The starting design was a 65-residue minibinder modelled against guanylate kinase from Leptospira.

Target sequence: MSAKLFVLSSVAGGGKSTLIDRIREKHPEIAFSISCTTRPPRPGDQEGVTYFFLTNEAFERGIQEGEFLEWARVHDFYYGTPRKYIEDCLSKDRSVIMDLDVQGAALVKEKLKEIAVTIFILPPSEVEWEKRLRGRGTDSEESIATRIRNGKLELARKNEFQYIIVNDDLEKAVAKLEHILLSGSKP

Starting binder sequence: QRDSRYFEAVRQFLEGYGAGYSNEEKVAVLTRIAKEANSPEVREQMLRYLRENYPDLAEEFEAAQ

Co-folded model of the target and the binder:
Amino acid sequence: MSAKLFVLSSVAGGGKSTLIDRIREKHPEIAFSISCTTRPPRPGDQEGVTYFFLTNEAFERGIQEGEFLEWARVHDFYYGTPRKYIEDCLSKDRSVIMDLDVQGAALVKEKLKEIAVTIFILPPSEVEWEKRLRGRGTDSEESIATRIRNGKLELARKNEFQYIIVNDDLEKAVAKLEHILLSGSKP
Amino acid sequence: QRDSRYFEAVRQFLEGYGAGYSNEEKVAVLTRIAKEANSPEVREQMLRYLRENYPDLAEEFEAAQ
């Protein structure tokens, strides 16, 4: 079986969602797994597109019934990957892109080993990353500080990933990601 | 584009994590997806899929609209 789970992680402001959107448009043959979460939707979230937004009760029922390939508590909220969709894709030799935080990526890699290919999307520098976060203009200083703090914790884990893609030029980042997805190769 | 992603969401839900949900719970999720899509084309594609694969759910979904 040659199908892979491509697990992408990044920090807020790293440009991961745009990169994924471009890949999905170019390669509809690669599936995208929509994760479940108990966190409230934020501006820009869409039910069934960014996440499935569950109550705690529904999520905990899913845990008890074995409905998640992996799940974790990240800060105050649960995140999980629906098991059945992943298994169905793999059984049909169809690769899947997963958009997970660093904790979810580690769990998938531990569980699925050779099937999981982990990729971190890195902003071009820490200075540029912080500038992007501040440049939104709609967030409080406290909210920006929280995102910087959380993002630094995530950046500290980038070396746990098999591949790191620096997202400074979108077209170049798309090409690098595309190469990994289509080759499926490991050294 | 966006419209196709909402339909993919319906399929992933019904074939995946929501497969064991009651029809009442399924209707609630499908209604949220349809509302977020805000698209007659997505709604029609959803209904066609439901009528072909989940006829009882299709009736309950339509009744709840």

All structures and binding outcomes described here were computed, and none was measured.

The binder presented two helices and the loop between them. On its first helix, R5 formed a salt bridge with target D21 while lying against the like-charged R24, and Y6 hydrogen-bonded to target Q46 and touched V49. Binder A9, Q12 and F13 gathered around target F52, as did Y17 from the loop. On the second helix, binder E25 paired with target R61, while binder R32, I33 and E36 lay against target E47, with R32 forming a salt bridge. Each mutant was made from, and compared with, the best design so far, called the parent.

The F13Y substitution was predicted to weaken binding. In the parent, F13 rested against target F52, but the mutant could not be placed on the target with confidence. Tyrosine keeps the ring and adds a hydroxyl, which may have lacked either room or a hydrogen-bonding partner. The parent kept F13.

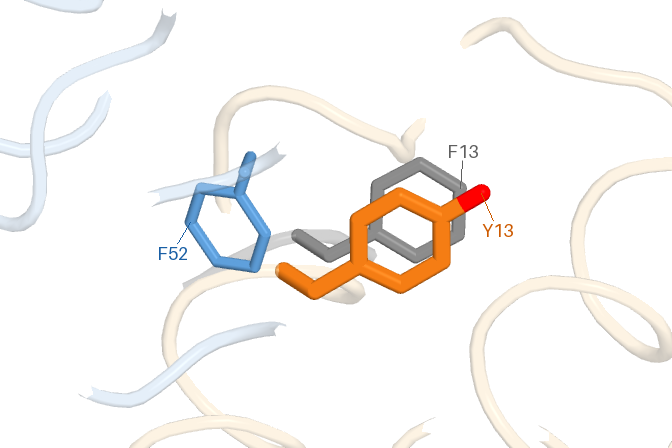
Binder substitution F13Y beside target F52, with the old side chain in gray, the new one in orange and the target in blue. These views use one predicted model apiece and draw its polar contacts as dashes; only those that persist from model to model count as bonds in the text.

Y17Q gave a large predicted loss. The loop tyrosine had lain against target C36, F52, L54 and P82, a largely nonpolar patch, and no reliable arrangement emerged with glutamine. A flexible, polar amide probably made a poor replacement for the broad face of an aromatic ring.

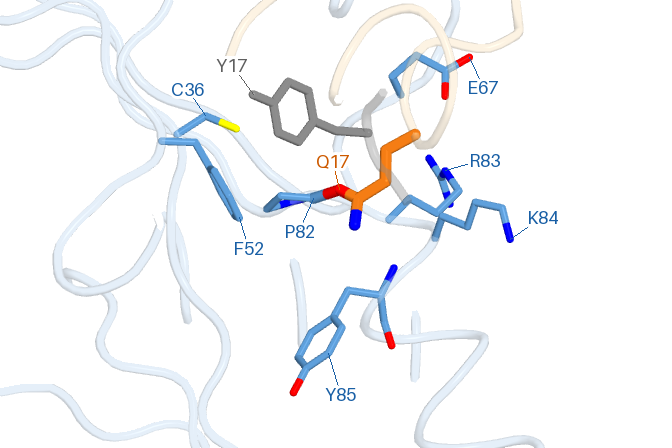
Binder Y17Q with nearby target residues, including C36, F52, E67 and P82.

A9Q was expected to reduce affinity sharply. The alanine methyl group had fitted against target G48 and F52, whereas the mutant's position was uncertain. Because glycine has no side chain, a helix can approach it closely, and such an approach may have left no space for glutamine.

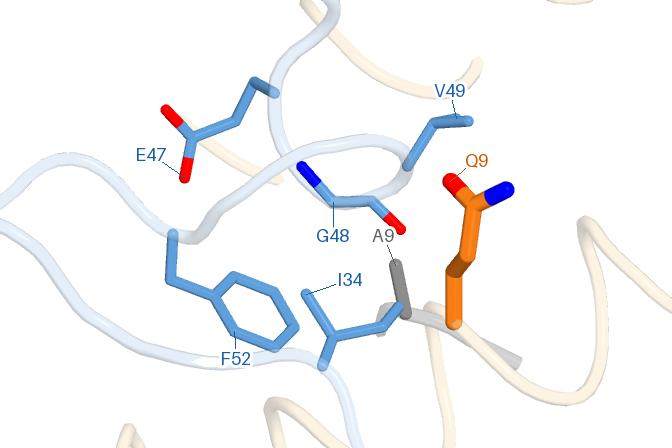
Binder A9Q near target I34, E47, G48, V49 and F52.

I33K underperformed badly in silico. Isoleucine had touched target E47, and although lysine might seem a natural partner for that glutamate, the mutant yielded no dependable model of the complex. Glutamate has nonpolar carbons as well as a charged tip, so a branched hydrocarbon may have suited this spot better than an opposite charge.

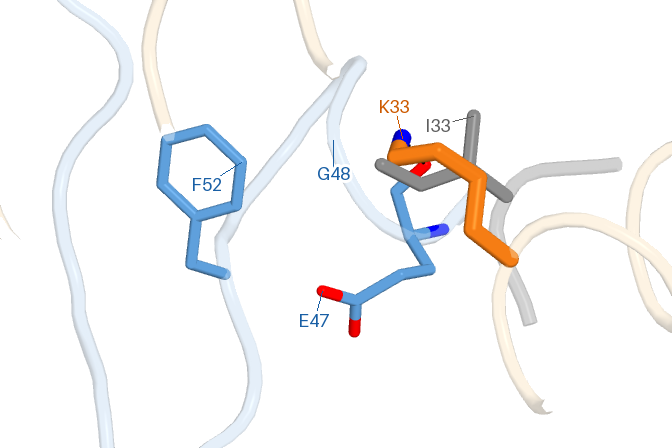
Binder I33K with target E47, G48 and F52.

Y21H was predicted to be damaging. This loop tyrosine had only grazed target L54, A58 and R61, and the histidine mutant had no convincing placement. Such light contacts did not readily explain the loss, although the larger ring may have helped to support the binder's loop.

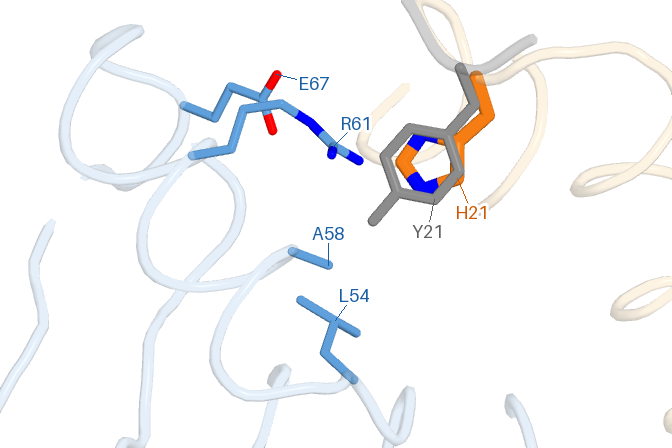
Binder Y21H alongside target L54, A58, R61 and E67.

R2K was predicted to be tolerated, with no clear change. Arginine and lysine both merely brushed target Q46, consistent with a peripheral site where one long, positive side chain could stand in for another. The substitution was not carried forward.

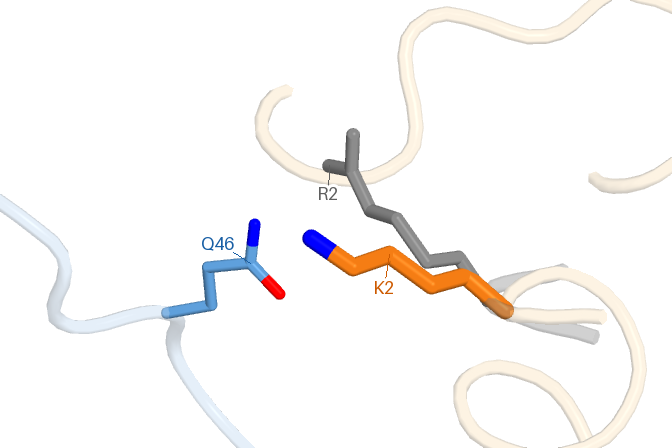
Binder R2K next to target Q46.

E36N left predicted affinity about the same. Glutamate had rested on target E47, whereas asparagine leaned on the adjacent Q46. Removing a negative charge beside a target glutamate might have been expected to help, but this replacement brought no net advantage, and the parent retained E36.

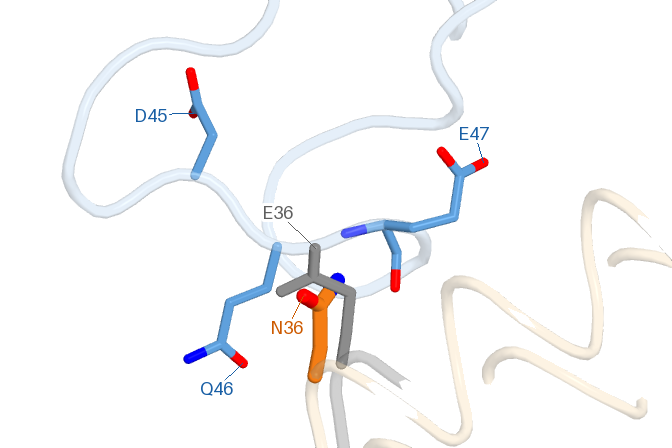
Binder E36N beside target D45, Q46 and E47.

Q12W was predicted to weaken binding greatly. Glutamine had hydrogen-bonded to the backbone of target strand residues F32 and I34 while nestling against I34, F52 and Y85. The tryptophan mutant could not be positioned reliably. An amide can both donate and accept hydrogen bonds, whereas the indole nitrogen can only donate, and its ring was probably too bulky here as well.

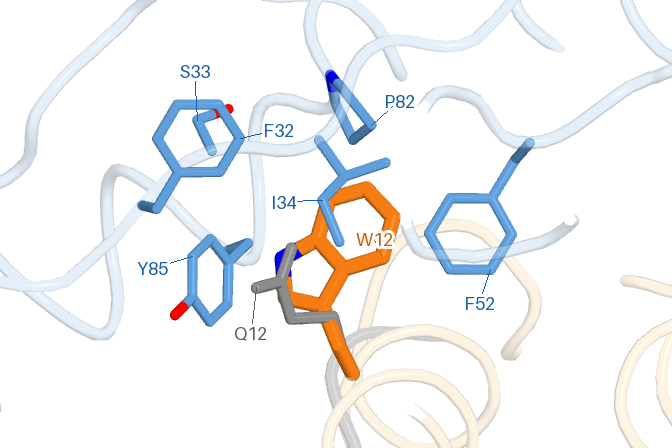
Binder Q12W among target F32, S33, I34, F52, P82 and Y85.

Y17F produced a large predicted gain. Phenylalanine touched the same target residues as tyrosine had, namely C36, F52, L54 and P82, so new partners did not account for the difference. More likely, the hydroxyl had been costly to hold against this nonpolar patch, and removing it preserved the ring's packing without that penalty. The Y17F mutant became the parent.

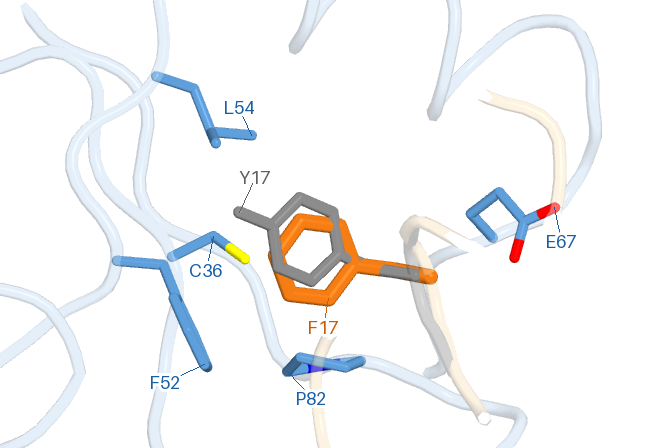
Binder Y17F with target C36, F52, L54, E67 and P82.

F17T was expected to reduce affinity substantially. Threonine still reached target F52 and P82 but lost C36 and L54, and binder A9 also lost contact with target F52. Together with the earlier glutamine mutant, this suggested that the patch needed a large nonpolar surface to cover it. F17 stayed.

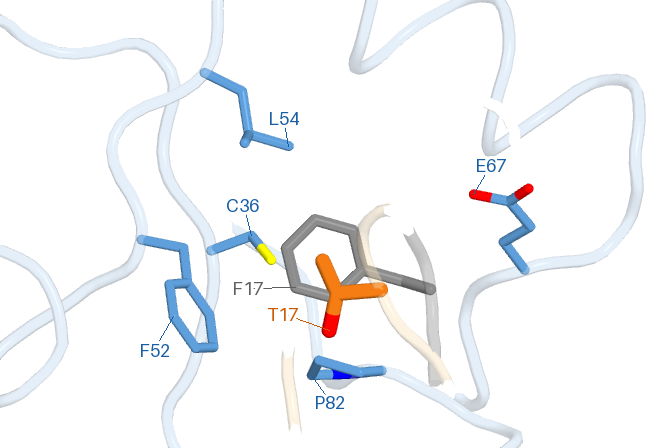
Binder F17T near target C36, F52, L54, E67 and P82.

A9L was predicted to be severely damaging. Alanine had sat against target G48 and F52, and with leucine no trustworthy complex was obtained. Since polar glutamine and nonpolar leucine both fared poorly, size was a likelier cause than polarity.

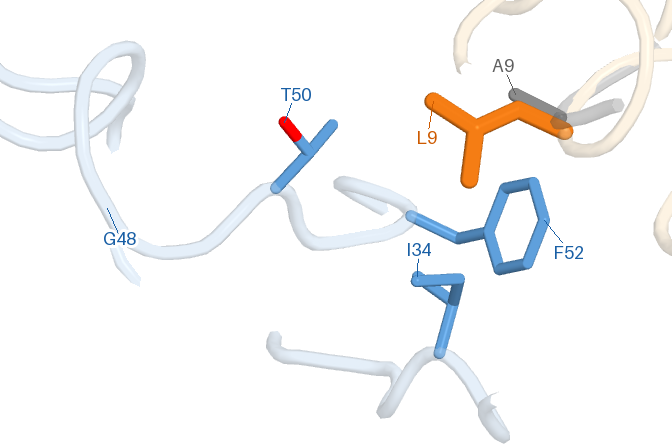
Binder A9L beside target I34, G48, T50 and F52.

I33Q brought a large predicted loss. Glutamine kept isoleucine's contact with target E47, but elsewhere binder A9 parted from target F52, and binder R11 came close to the like-charged target R94. These shifts hinted at altered seating. With lysine also disfavored, position 33 appeared to need nonpolar character, and simply reaching target E47 was not enough.

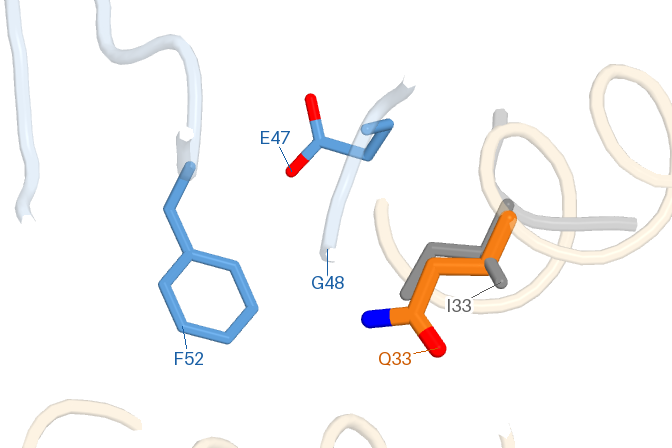
Binder I33Q alongside target E47, G48 and F52.

E36V was expected to enhance affinity. In this parent, glutamate only skimmed target D45, Q46 and E47, whereas valine settled against Q46 and E47. The gain came even though binder Y6 lost its hydrogen bond to target Q46 and binder A9 lost contact with target F52. A compact, uncharged residue may have fitted this acidic loop better; charge alone seemed an incomplete explanation, because asparagine had made no difference in the earlier parent. The parent now carried Y17F+E36V.

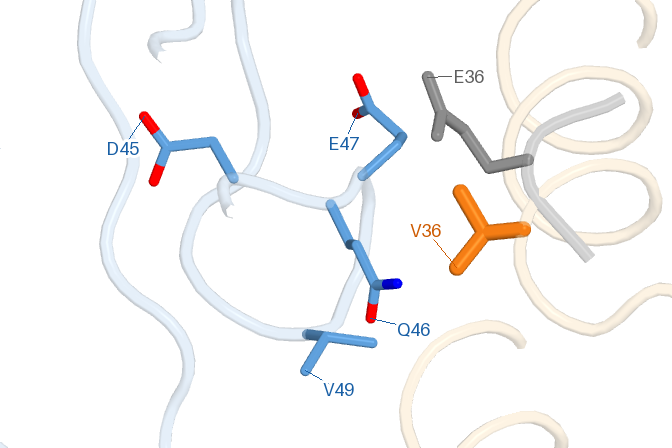
Binder E36V with target D45, Q46, E47 and V49.

K26L underperformed the parent by a wide margin in silico. Neither lysine nor leucine made a persistent contact with the target, yet the binder's loop changed partners. F17 left target F52 and L54 for F68, Y21 moved from target R61 to A58, and the G20 backbone gained a hydrogen bond to target R61. The effect was presumably indirect, perhaps arising from displacement of the F17 ring.

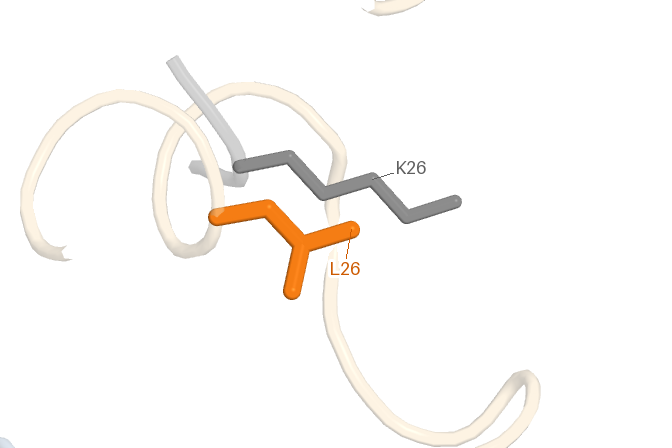
Binder K26L, with no target residue near enough to be shown.

Q12E was predicted to weaken binding. Glutamate preserved the packing against target I34, F52 and Y85 and the hydrogen bond to the I34 backbone, but lost the bond to the F32 backbone. Binder V36 also lost touch with target E47. A charged carboxylate has nearly the shape of an amide but cannot donate a hydrogen bond, which pointed to the glutamine NH2 group as a useful part of this contact.

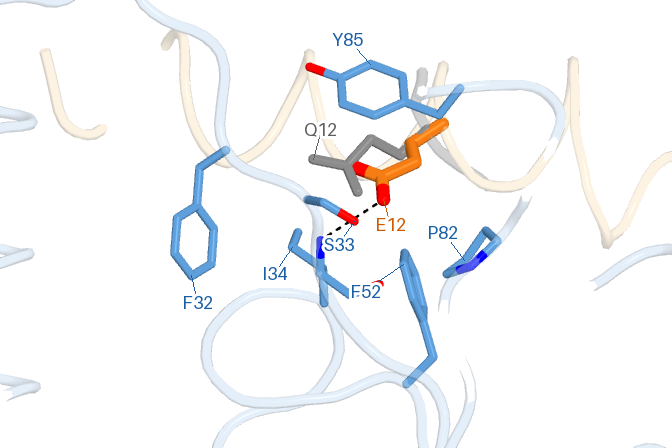
Binder Q12E near target F32, S33, I34, F52, P82 and Y85.

V29L led to a large predicted loss. Valine had scarcely reached target E47, and leucine made fuller contact with it, but binder V36 lost its own contact there. In the binder's loop, F17 exchanged target L54 for F68, Y21 exchanged target R61 for L54, and the G20 backbone hydrogen-bonded to target R61. The resemblance to K26L suggested that the longer side chain gained local packing at the expense of the overall fit.

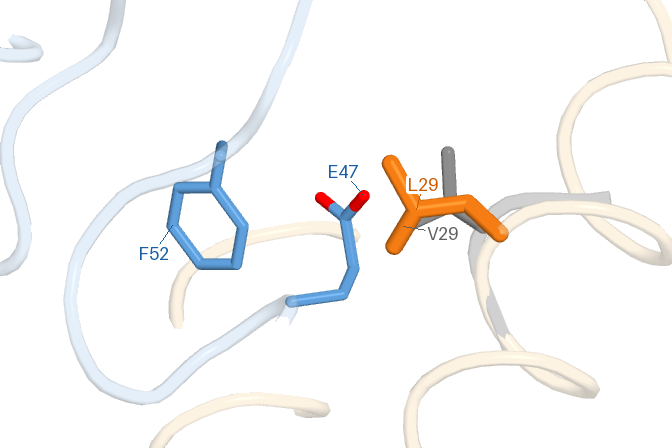
Binder V29L beside target E47 and F52.

F17Y, which restored the starting residue, was expected to reduce affinity markedly. Tyrosine retained target C36, F52 and L54 but lost P82, while binder Y21 lost target R61 and binder V36 lost target E47. The hydroxyl was therefore disfavored with either glutamate or valine at binder position 36, supporting the inference that this patch preferred a wholly nonpolar ring.

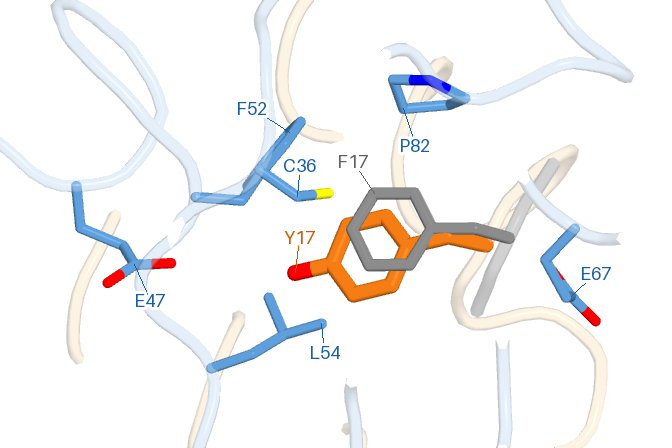
Binder F17Y among target C36, E47, F52, L54, E67 and P82.

V36S was predicted to be essentially neutral. Serine kept the contact with target Q46 and replaced valine's packing against E47 with a hydrogen bond to that residue's backbone. Binder Y6 regained its hydrogen bond to target Q46, and binder A9 again touched target F52. Small polar and small nonpolar residues apparently reached a similar result by different routes, and the parent kept valine.

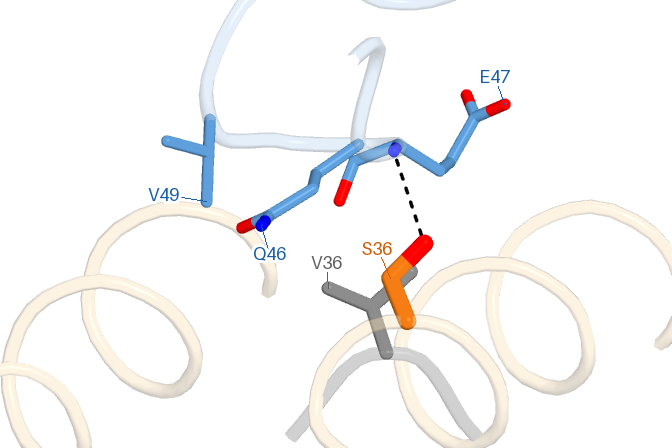
Binder V36S with target Q46, E47 and V49.

The best design overall was Y17F+E36V, which far outperformed the starting design in silico and had a confidently modelled interface.

Final binder sequence: QRDSRYFEAVRQFLEGFGAGYSNEEKVAVLTRIAKVANSPEVREQMLRYLRENYPDLAEEFEAAQ

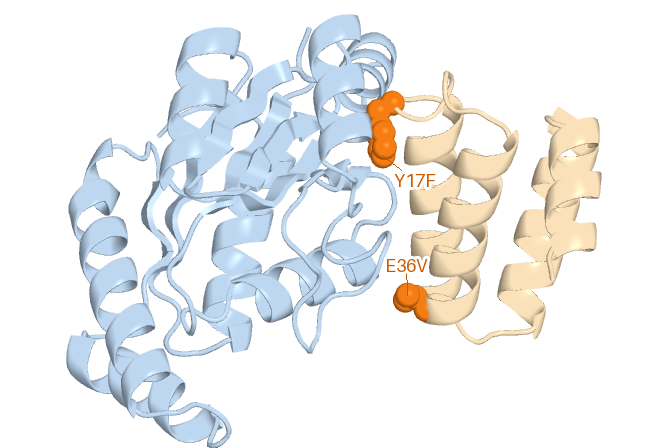
The whole final complex, with the target in pale blue, the binder in pale orange and the side chains introduced by Y17F+E36V as orange spheres.

The predictions favored a binder centred on target F52 and its surroundings. Binder position 17 did best with phenylalanine against target C36, F52, L54 and P82, and position 13 also preferred phenylalanine to tyrosine. Position 9 called for a side chain as small as alanine against target G48, and position 12 for a glutamine amide bonded to the backbone of target F32 and I34. Facing target Q46 and E47, the favored choices were nonpolar isoleucine at 33 and a small, uncharged valine or serine at 36. Salt bridges from binder R5, E8, E25 and R32 to target D21, R94, R61 and E47, respectively, surrounded this core in the final model, although no mutant tested them.

The predictions argued against hydroxyls on the rings at binder positions 13 and 17, loss of the ring at 17, added bulk at 9, 12 or 29, a carboxylate at 12, and polar or charged residues at 33. They also favored keeping binder Y21 and K26, showing that a residue with little or no direct contact was not necessarily free to change.